Substitutions in a nanobody against a clostridial sporulation protein

The target was the Stage 0 sporulation protein A homolog from Clostridia: MRIILADDQSEVRSALKVLLEQQSGLNIVGEAAELSNLLIQAKENSPDVVLLDWELGNLRVSDIIPILRLISPGLKIIALSGRPEASKNALAAGADAFVSKGDQPEKLLEAIREITK

The starting nanobody, numbered sequentially along its chain, was: QVQLQESGGGLVQAGGSLRLSCAASGNISSLWSIGWYRQAPGKERELVASINIFGIINYADSVKGRFTISRDNAKNTVYLQMNSLKPEDTAVYYCAAEEIPRYSPDGLELTIVNYWGQGTQVTVSS

Modelled complex:
């Protein structure tokens, strides 16, 4: 499974790599600190999943999801936010799953496992 | 391994303030969260405040609006600013950190590792 991490904080991306790379079959194939780089990474790296910070960048993240679908039609999108109330908006915008940044890290691993079934 | 060193405890009168510090050393890149717990005599240890890798902060209801947790990443130090102290805040305060959970390669077994400091006494007199 090929994963892109999209979050503007390098320490967050580093911690997510440590968490995810412990699982056999998960590979971090790209990182993006802003939405324009996410589109480039999605086009170049053939990802299966993107972990998408819902508060990434100056642009509305919801506007990027249709573009990601065009670039990579099979791509699964997991939205992450520190605002649990963002779940409805993220799913309505076309995210395949939502994980609260305030939850235990196990919730993220569960979402990844479920999205690949 | 991670080592946690608390400082800043002491005796203070009610209505006063203290600032606790927790310096983290060792493999700190392995941590998911860090924060403060407290244990009063005869009571169970309880969460006071925590901050995770995303910057999400949780406070116990009993300290909201009076205590502030903050982090200085350049110094690998977490602070607890305690204002408007009450006698009920009297406890041993522990710095604690949670490691990023470790899963077996098949993802079926979970190991959670916690690190604890030695604790620092905070005493609030009336």
């Amino acid at each position: 499974m090929r994963i892109i991490l999209a979050d503007d904080q390098s320490e967050v991306r580093s911690a997510l790599k440590v968490l995810l790379e412990q699982q056999s079959g998960l590979n971090i194939v790209g990182e993006a600190a802003e939405l324009s780089n996410l589109l480039i990474q999605a086009k170049e790296n053939s990802p299966d999943v993107v972990l998408l910070d819902w508060e990434l960048g100056n642009l509305r993240v919801s506007d990027i999801i249709p573009i990601l679908r065009l670039i990579s039609p099979g791509l699964k999108i997991i939205a992450l936010s520190g605002r649990p109330e963002a779940s409805k908006n993220a799913l309505a915008a076309g995210a395949d799953a939502f994980v609260s940044k305030g939850d235990q890290p196990e919730k993220l691993l569960e979402a990844i496992r479920e999205i690949t079934k | 391994q991670v080592q946690l060193q608390e400082s800043g405890g002491g005796l203070v009168q009610a209505g006063g303030s203290l600032r606790l510090s927790c310096a983290a050393s060792g493999n700190i890149s392995s941590l998911w969260s860090i924060g403060w717990y407290r244990q009063a005599p005869g009571k169970e240890r309880e969460l006071v405040a925590s901050i995770n890798i995303f910057g999400i902060i949780n406070y116990a209801d009993s300290v909201k609006g009076r205590f502030t947790i903050s982090r200085d990443n350049a110094k690998n130090t977490v602070y607890l600013q305690m204002n408007s102290l009450k006698p009920e805040d009297t406890a041993v305060y522990y710095c604690a950190a949670e490691e990023i959970p470790r899963y077996s390669p098949d993802g079926l077994e979970l190991t959670i590792v916690n690190y604890w400091g030695q604790g620092t006494q905070v005493t609030v007199s009336s």

Every structure here, and every gain, loss or neutral effect, is a computational estimate rather than a measurement.

The first variant, R102S+S104D, was predicted to bind worse than the starting design. Both positions lie in CDR3 and had only grazed the target, at Q22 and Q23 respectively. Between them, however, binder Y103 lost its backbone hydrogen bond to target Q22, so the substitutions may have altered how the loop sat.

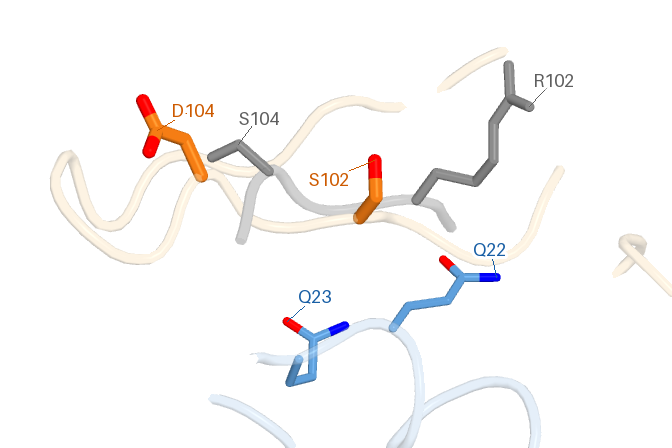
R102S+S104D beside target Q22 and Q23, with old side chains in gray, new ones in orange and target residues in blue. The close-ups each come from a single predicted structure, whose polar contacts are dashed; the discussion ignores those that don't recur across predictions.

Y103W+P105L+I112S, also in CDR3, was predicted to bind better and became the current lead. The pose shifted, and W103 kept the tyrosine's packing against target Q23 and L109 while reaching L26 and R113 as well. Binder position 105 gave up a backbone hydrogen bond to target S24, and neither L105 nor S112 held a steady contact. Elsewhere, binder W32 gained target L108, and binder I53 gained target L16 and L19. Broader nonpolar burial plausibly outweighed the contacts lost, including some at binder I100 and P101.

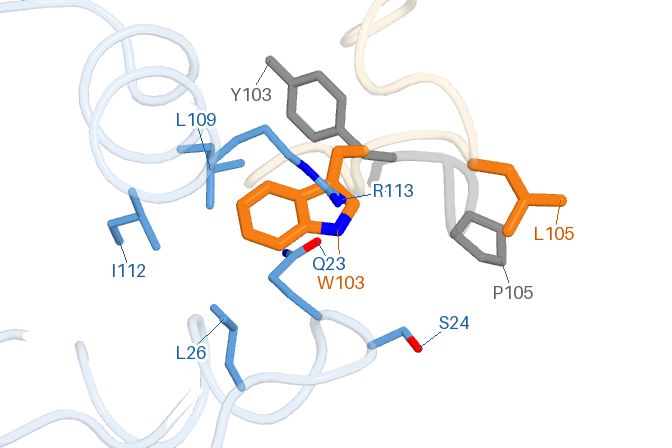
Y103W and P105L with target Q23, S24, L26, L109 and R113.

With F54E+W103Y, predicted binding was far worse than for the current lead, and no reliable pose emerged. In CDR2, F54 had rested against target V12, L16, L80 and K101. A carboxylate would probably be costly to bury in that largely hydrophobic pocket, although the reversion to tyrosine may have contributed.

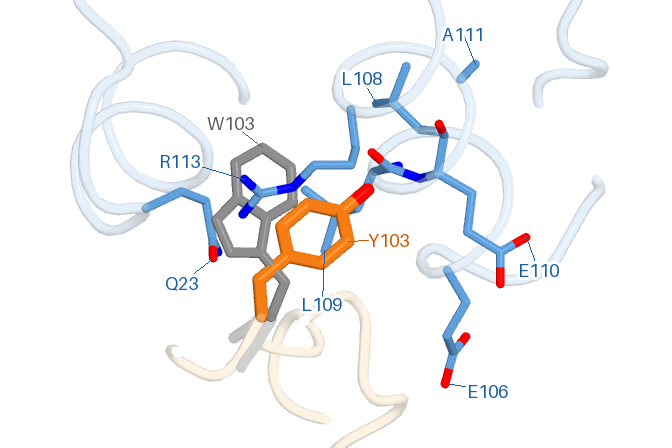
W103Y near target Q23, L109 and R113.

E98F+R102T was also predicted to bind far worse. It removed binder E98 from the like charge of target E106, but the phenylalanine found no lasting partner. T102 only brushed target Q22 and Q23, where the arginine had packed against Q23. These modest changes did not explain so large a drop.

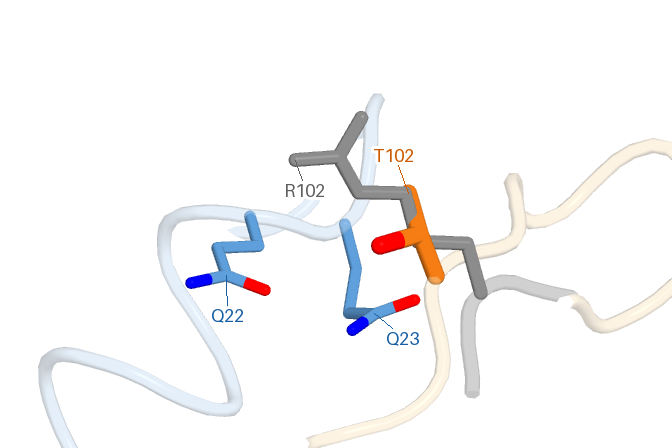
R102T beside target Q22 and Q23.

For N52D+L110V, the prediction was much worse binding, with no dependable placement of the nanobody. Binder N52 had hydrogen-bonded to the backbone of target K101, and binder L110 had lain against target E106 and L109. Aspartate lacks the amide's hydrogen-bond donor and valine has less reach than leucine, so either could have been responsible.

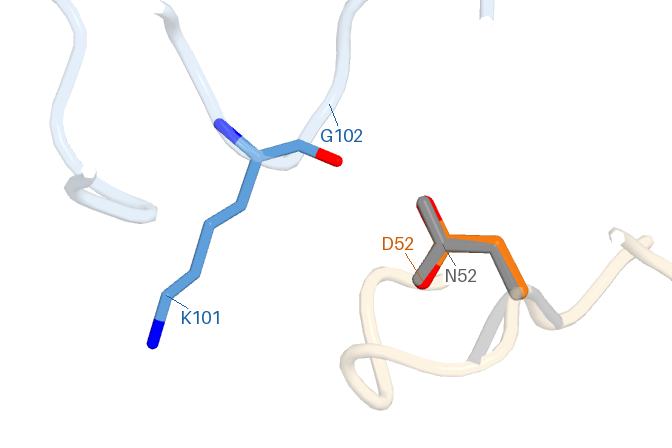
N52D next to target K101 and G102.

S30Y+W32L+I53F, spanning CDR1 and CDR2, was predicted to bind far worse, and its pose was uncertain. S30 had been peripheral, but W32 had covered target P105 and L108, and I53 had fitted against target A15, L16 and L19. Shrinking one packing residue while enlarging the other may have spoiled the fit to these helices.

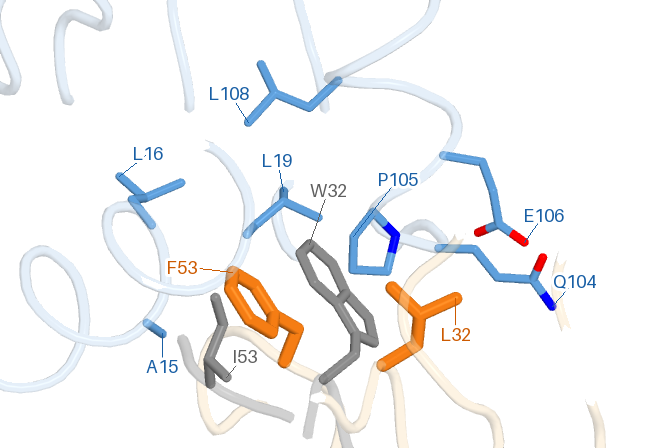
I53F and W32L among target A15, L16, L19, P105 and L108.

G55I+E98R was predicted to bind better, and both substitutions were carried forward. In CDR2, I55 packed against target V12, where glycine had offered no steady contact. In CDR3, R98 replaced a likely repulsion with a salt bridge to target E106, and also hydrogen-bonded to target Q104 and leaned on the adjacent P105. Framework R71 gained a salt bridge to target E11, while the backbones of binder S104 and L105 bonded to target R113. Both new side chains appeared to suit their surroundings, and their contributions could not be separated.

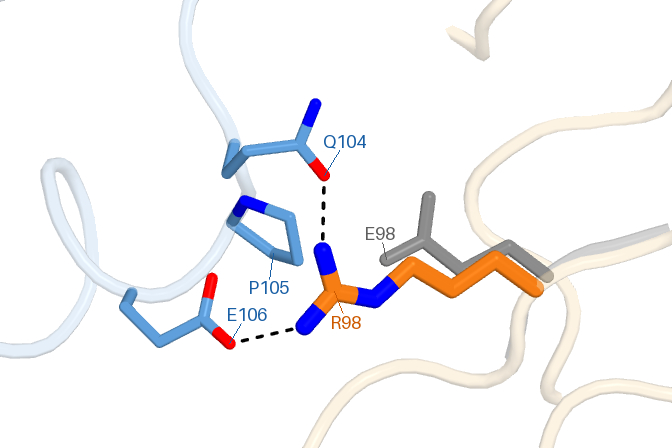
E98R with target Q104, P105 and E106.

I56S+W103F left predicted binding about the same, so the current lead was retained. S56 still touched target K101, though no longer G102. F103 kept the backbone hydrogen bond to target Q23 and much of the tryptophan's packing, while binder S104 and L105 lost their bonds to target R113. In this setting, a smaller aromatic ring seemed adequate.

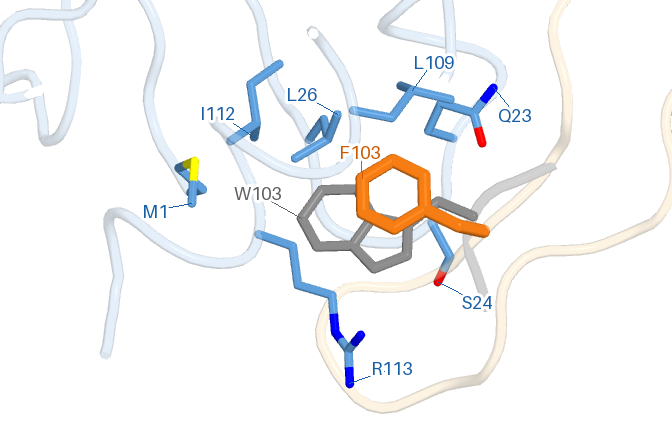
W103F against target Q23, L26, L109 and R113.

The CDR3 variant I100L+L108R+S112N was predicted to bind worse. L100 met target L19 and L109 just as isoleucine had, and N112 stayed marginal. Binder L108, however, had packed against target E106, L109 and E110, and the arginine held none of them. That lost packing is a plausible cause. The backbone bonds to target R113 went too, but the previous variant had shed those without evident cost.

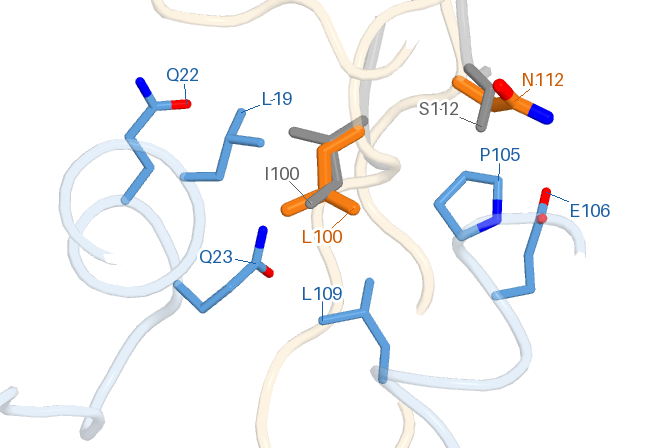
I100L and S112N near target L19, E106 and L109.

I53L+F54Y+I56V made predicted binding far worse, conservative though each substitution was. All three CDR2 positions lost packing: L53 with target L16 and L19, Y54 with target L80, and V56 with target G102. Framework R71 and N73 also let go of target E11. This surface appeared sensitive to shape, and the tyrosine hydroxyl may have been poorly accommodated in the nonpolar pocket.

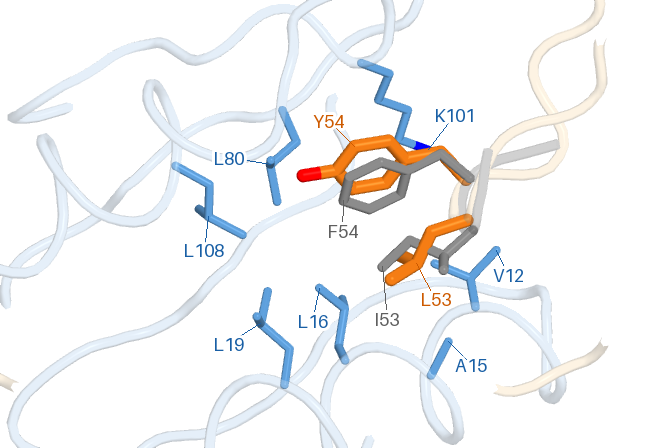
F54Y and I53L among target V12, A15, L16, L19, L80 and K101.

P101L+L110P was predicted to bind better and took over as the current lead. Binder P101 had packed against target P105, E106 and L109, whereas L101 merely skimmed target Q22. The new P110 settled onto target E106 and L109, from a position that had no steady contact in the previous lead. Binder W32 gained target L19, F54 reached target L108, and the I100 backbone bonded to target Q22, though binder I53, I56 and I100 each lost some packing. Because proline restricts the backbone, moving it may have reshaped CDR3 and helped the aromatic residues seat more fully.

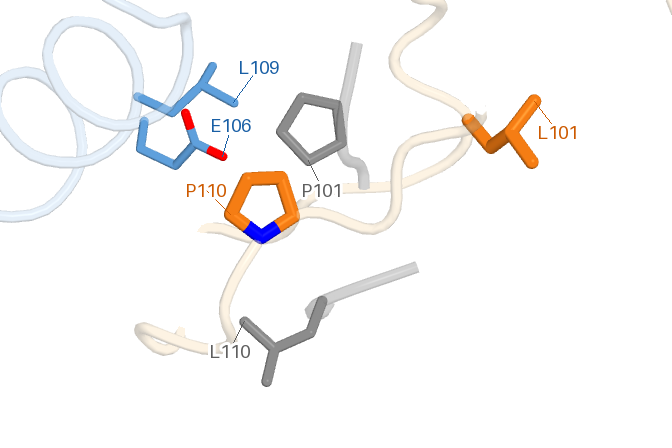
P101L+L110P with target E106 and L109.

S29Y+F54P was predicted to bind far worse, and the complex could not be modelled with confidence. Binder S29 had hardly met the target, while F54 had filled the pocket around target L16 and L80. Proline would remove that ring and constrain CDR2, which makes it the likelier cause, though it was not tested alone.

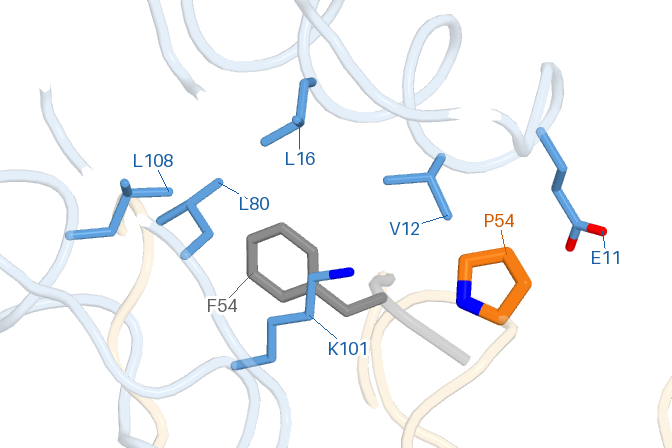
F54P at target V12, L16, L80, K101 and L108.

For W32S+W103F, predicted binding was again far worse. W32 had spanned target L19, Q104, P105 and L108, of which serine retained only P105. F103 still lay against target Q23 and L109, but lost L20, Q22 and L26 and could not supply the indole's hydrogen bond to the target L19 backbone. The earlier tolerance of W103F points toward W32S, but W103 had since become more extensively engaged, so both may have mattered.

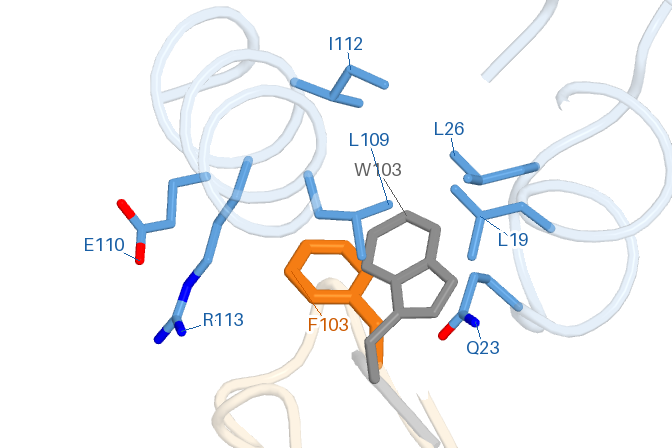
W103F beside target L19, Q23, L26, L109 and R113.

R98S+D106F+G107A gave much worse predicted binding and no trustworthy pose. Serine could not replace the salt bridge from binder R98 to target E106. Binder D106 and G107 had made only glancing contact with target R113, but aspartate and glycine often support turns, so the loop's shape may also have suffered.

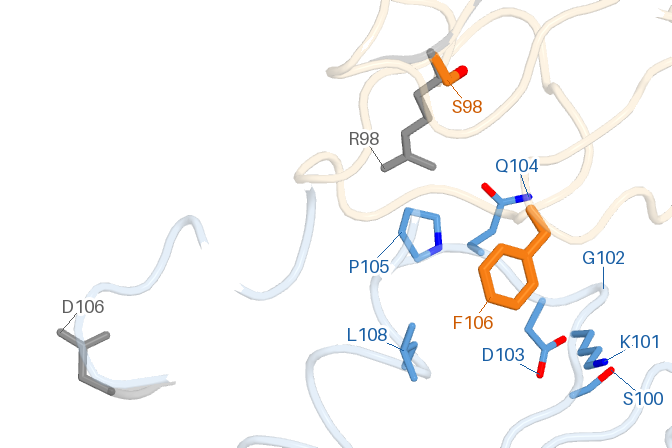
D106F and R98S with target D103, Q104 and P105.

W32F+I100Y+G107A was likewise predicted to bind far worse, with its placement unresolved. Binder W32 and I100 had both packed against target L19 and P105. A smaller ring at one position and a bulkier side chain at the other could have disrupted that shared fit, and an effect of losing the glycine could not be excluded.

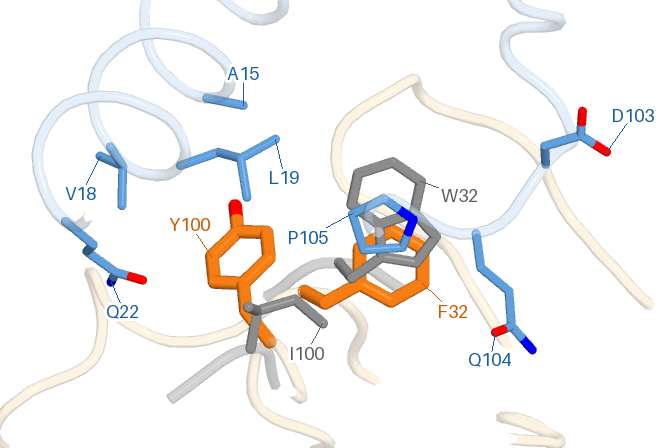
I100Y and W32F near target L19, Q22, Q104 and P105.

I53R+P110R was predicted to bind far worse than the current lead. R53 still touched target A15 and added V18, but R110 abandoned the proline's packing against target E106 and L109. The pose shifted, with binder W32 losing target Q104 and L108, and F54 losing target L80. Long, charged side chains were probably a poor match for sites that had held compact nonpolar ones.

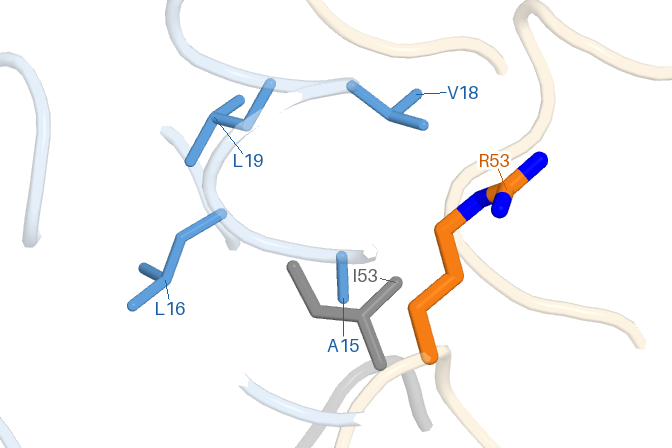
I53R against target A15, L16, V18 and L19.

The best design overall combined G55I+E98R+P101L+Y103W+P105L+L110P+I112S. It was predicted to bind far better than the start, with a confidently modelled interface.

Its sequence was: QVQLQESGGGLVQAGGSLRLSCAASGNISSLWSIGWYRQAPGKERELVASINIFIIINYADSVKGRFTISRDNAKNTVYLQMNSLKPEDTAVYYCAAREILRWSLDGLEPTSVNYWGQGTQVTVSS

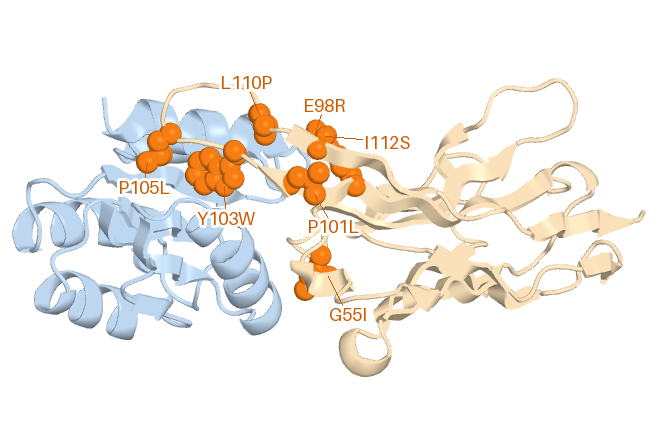
The final complex, with the target in pale blue, the binder in pale orange and side chains that differ from the start as orange spheres.

Against this target, the predictions favored a closely fitted hydrophobic core: binder F54 in the pocket of target V12, L16, L80 and L108, W32 across target L19 and P105, and isoleucines at binder positions 53, 55 and 100. In CDR3 they favored an aromatic residue at 103, tryptophan in the best design, against target Q23, L26 and L109, together with proline at 110 and leucine at 101. Polar partners completed the interface, with binder R98 facing target E106, framework R71 and N73 meeting target E11, and N52 bonding to the target K101 backbone.

The predictions disfavored variants that shrank binder W32, replaced F54 or I53 even conservatively, or put charge at binder positions 52, 53, 54, 108 or 110. Since substitutions always came in groups, these preferences are inferences from combinations.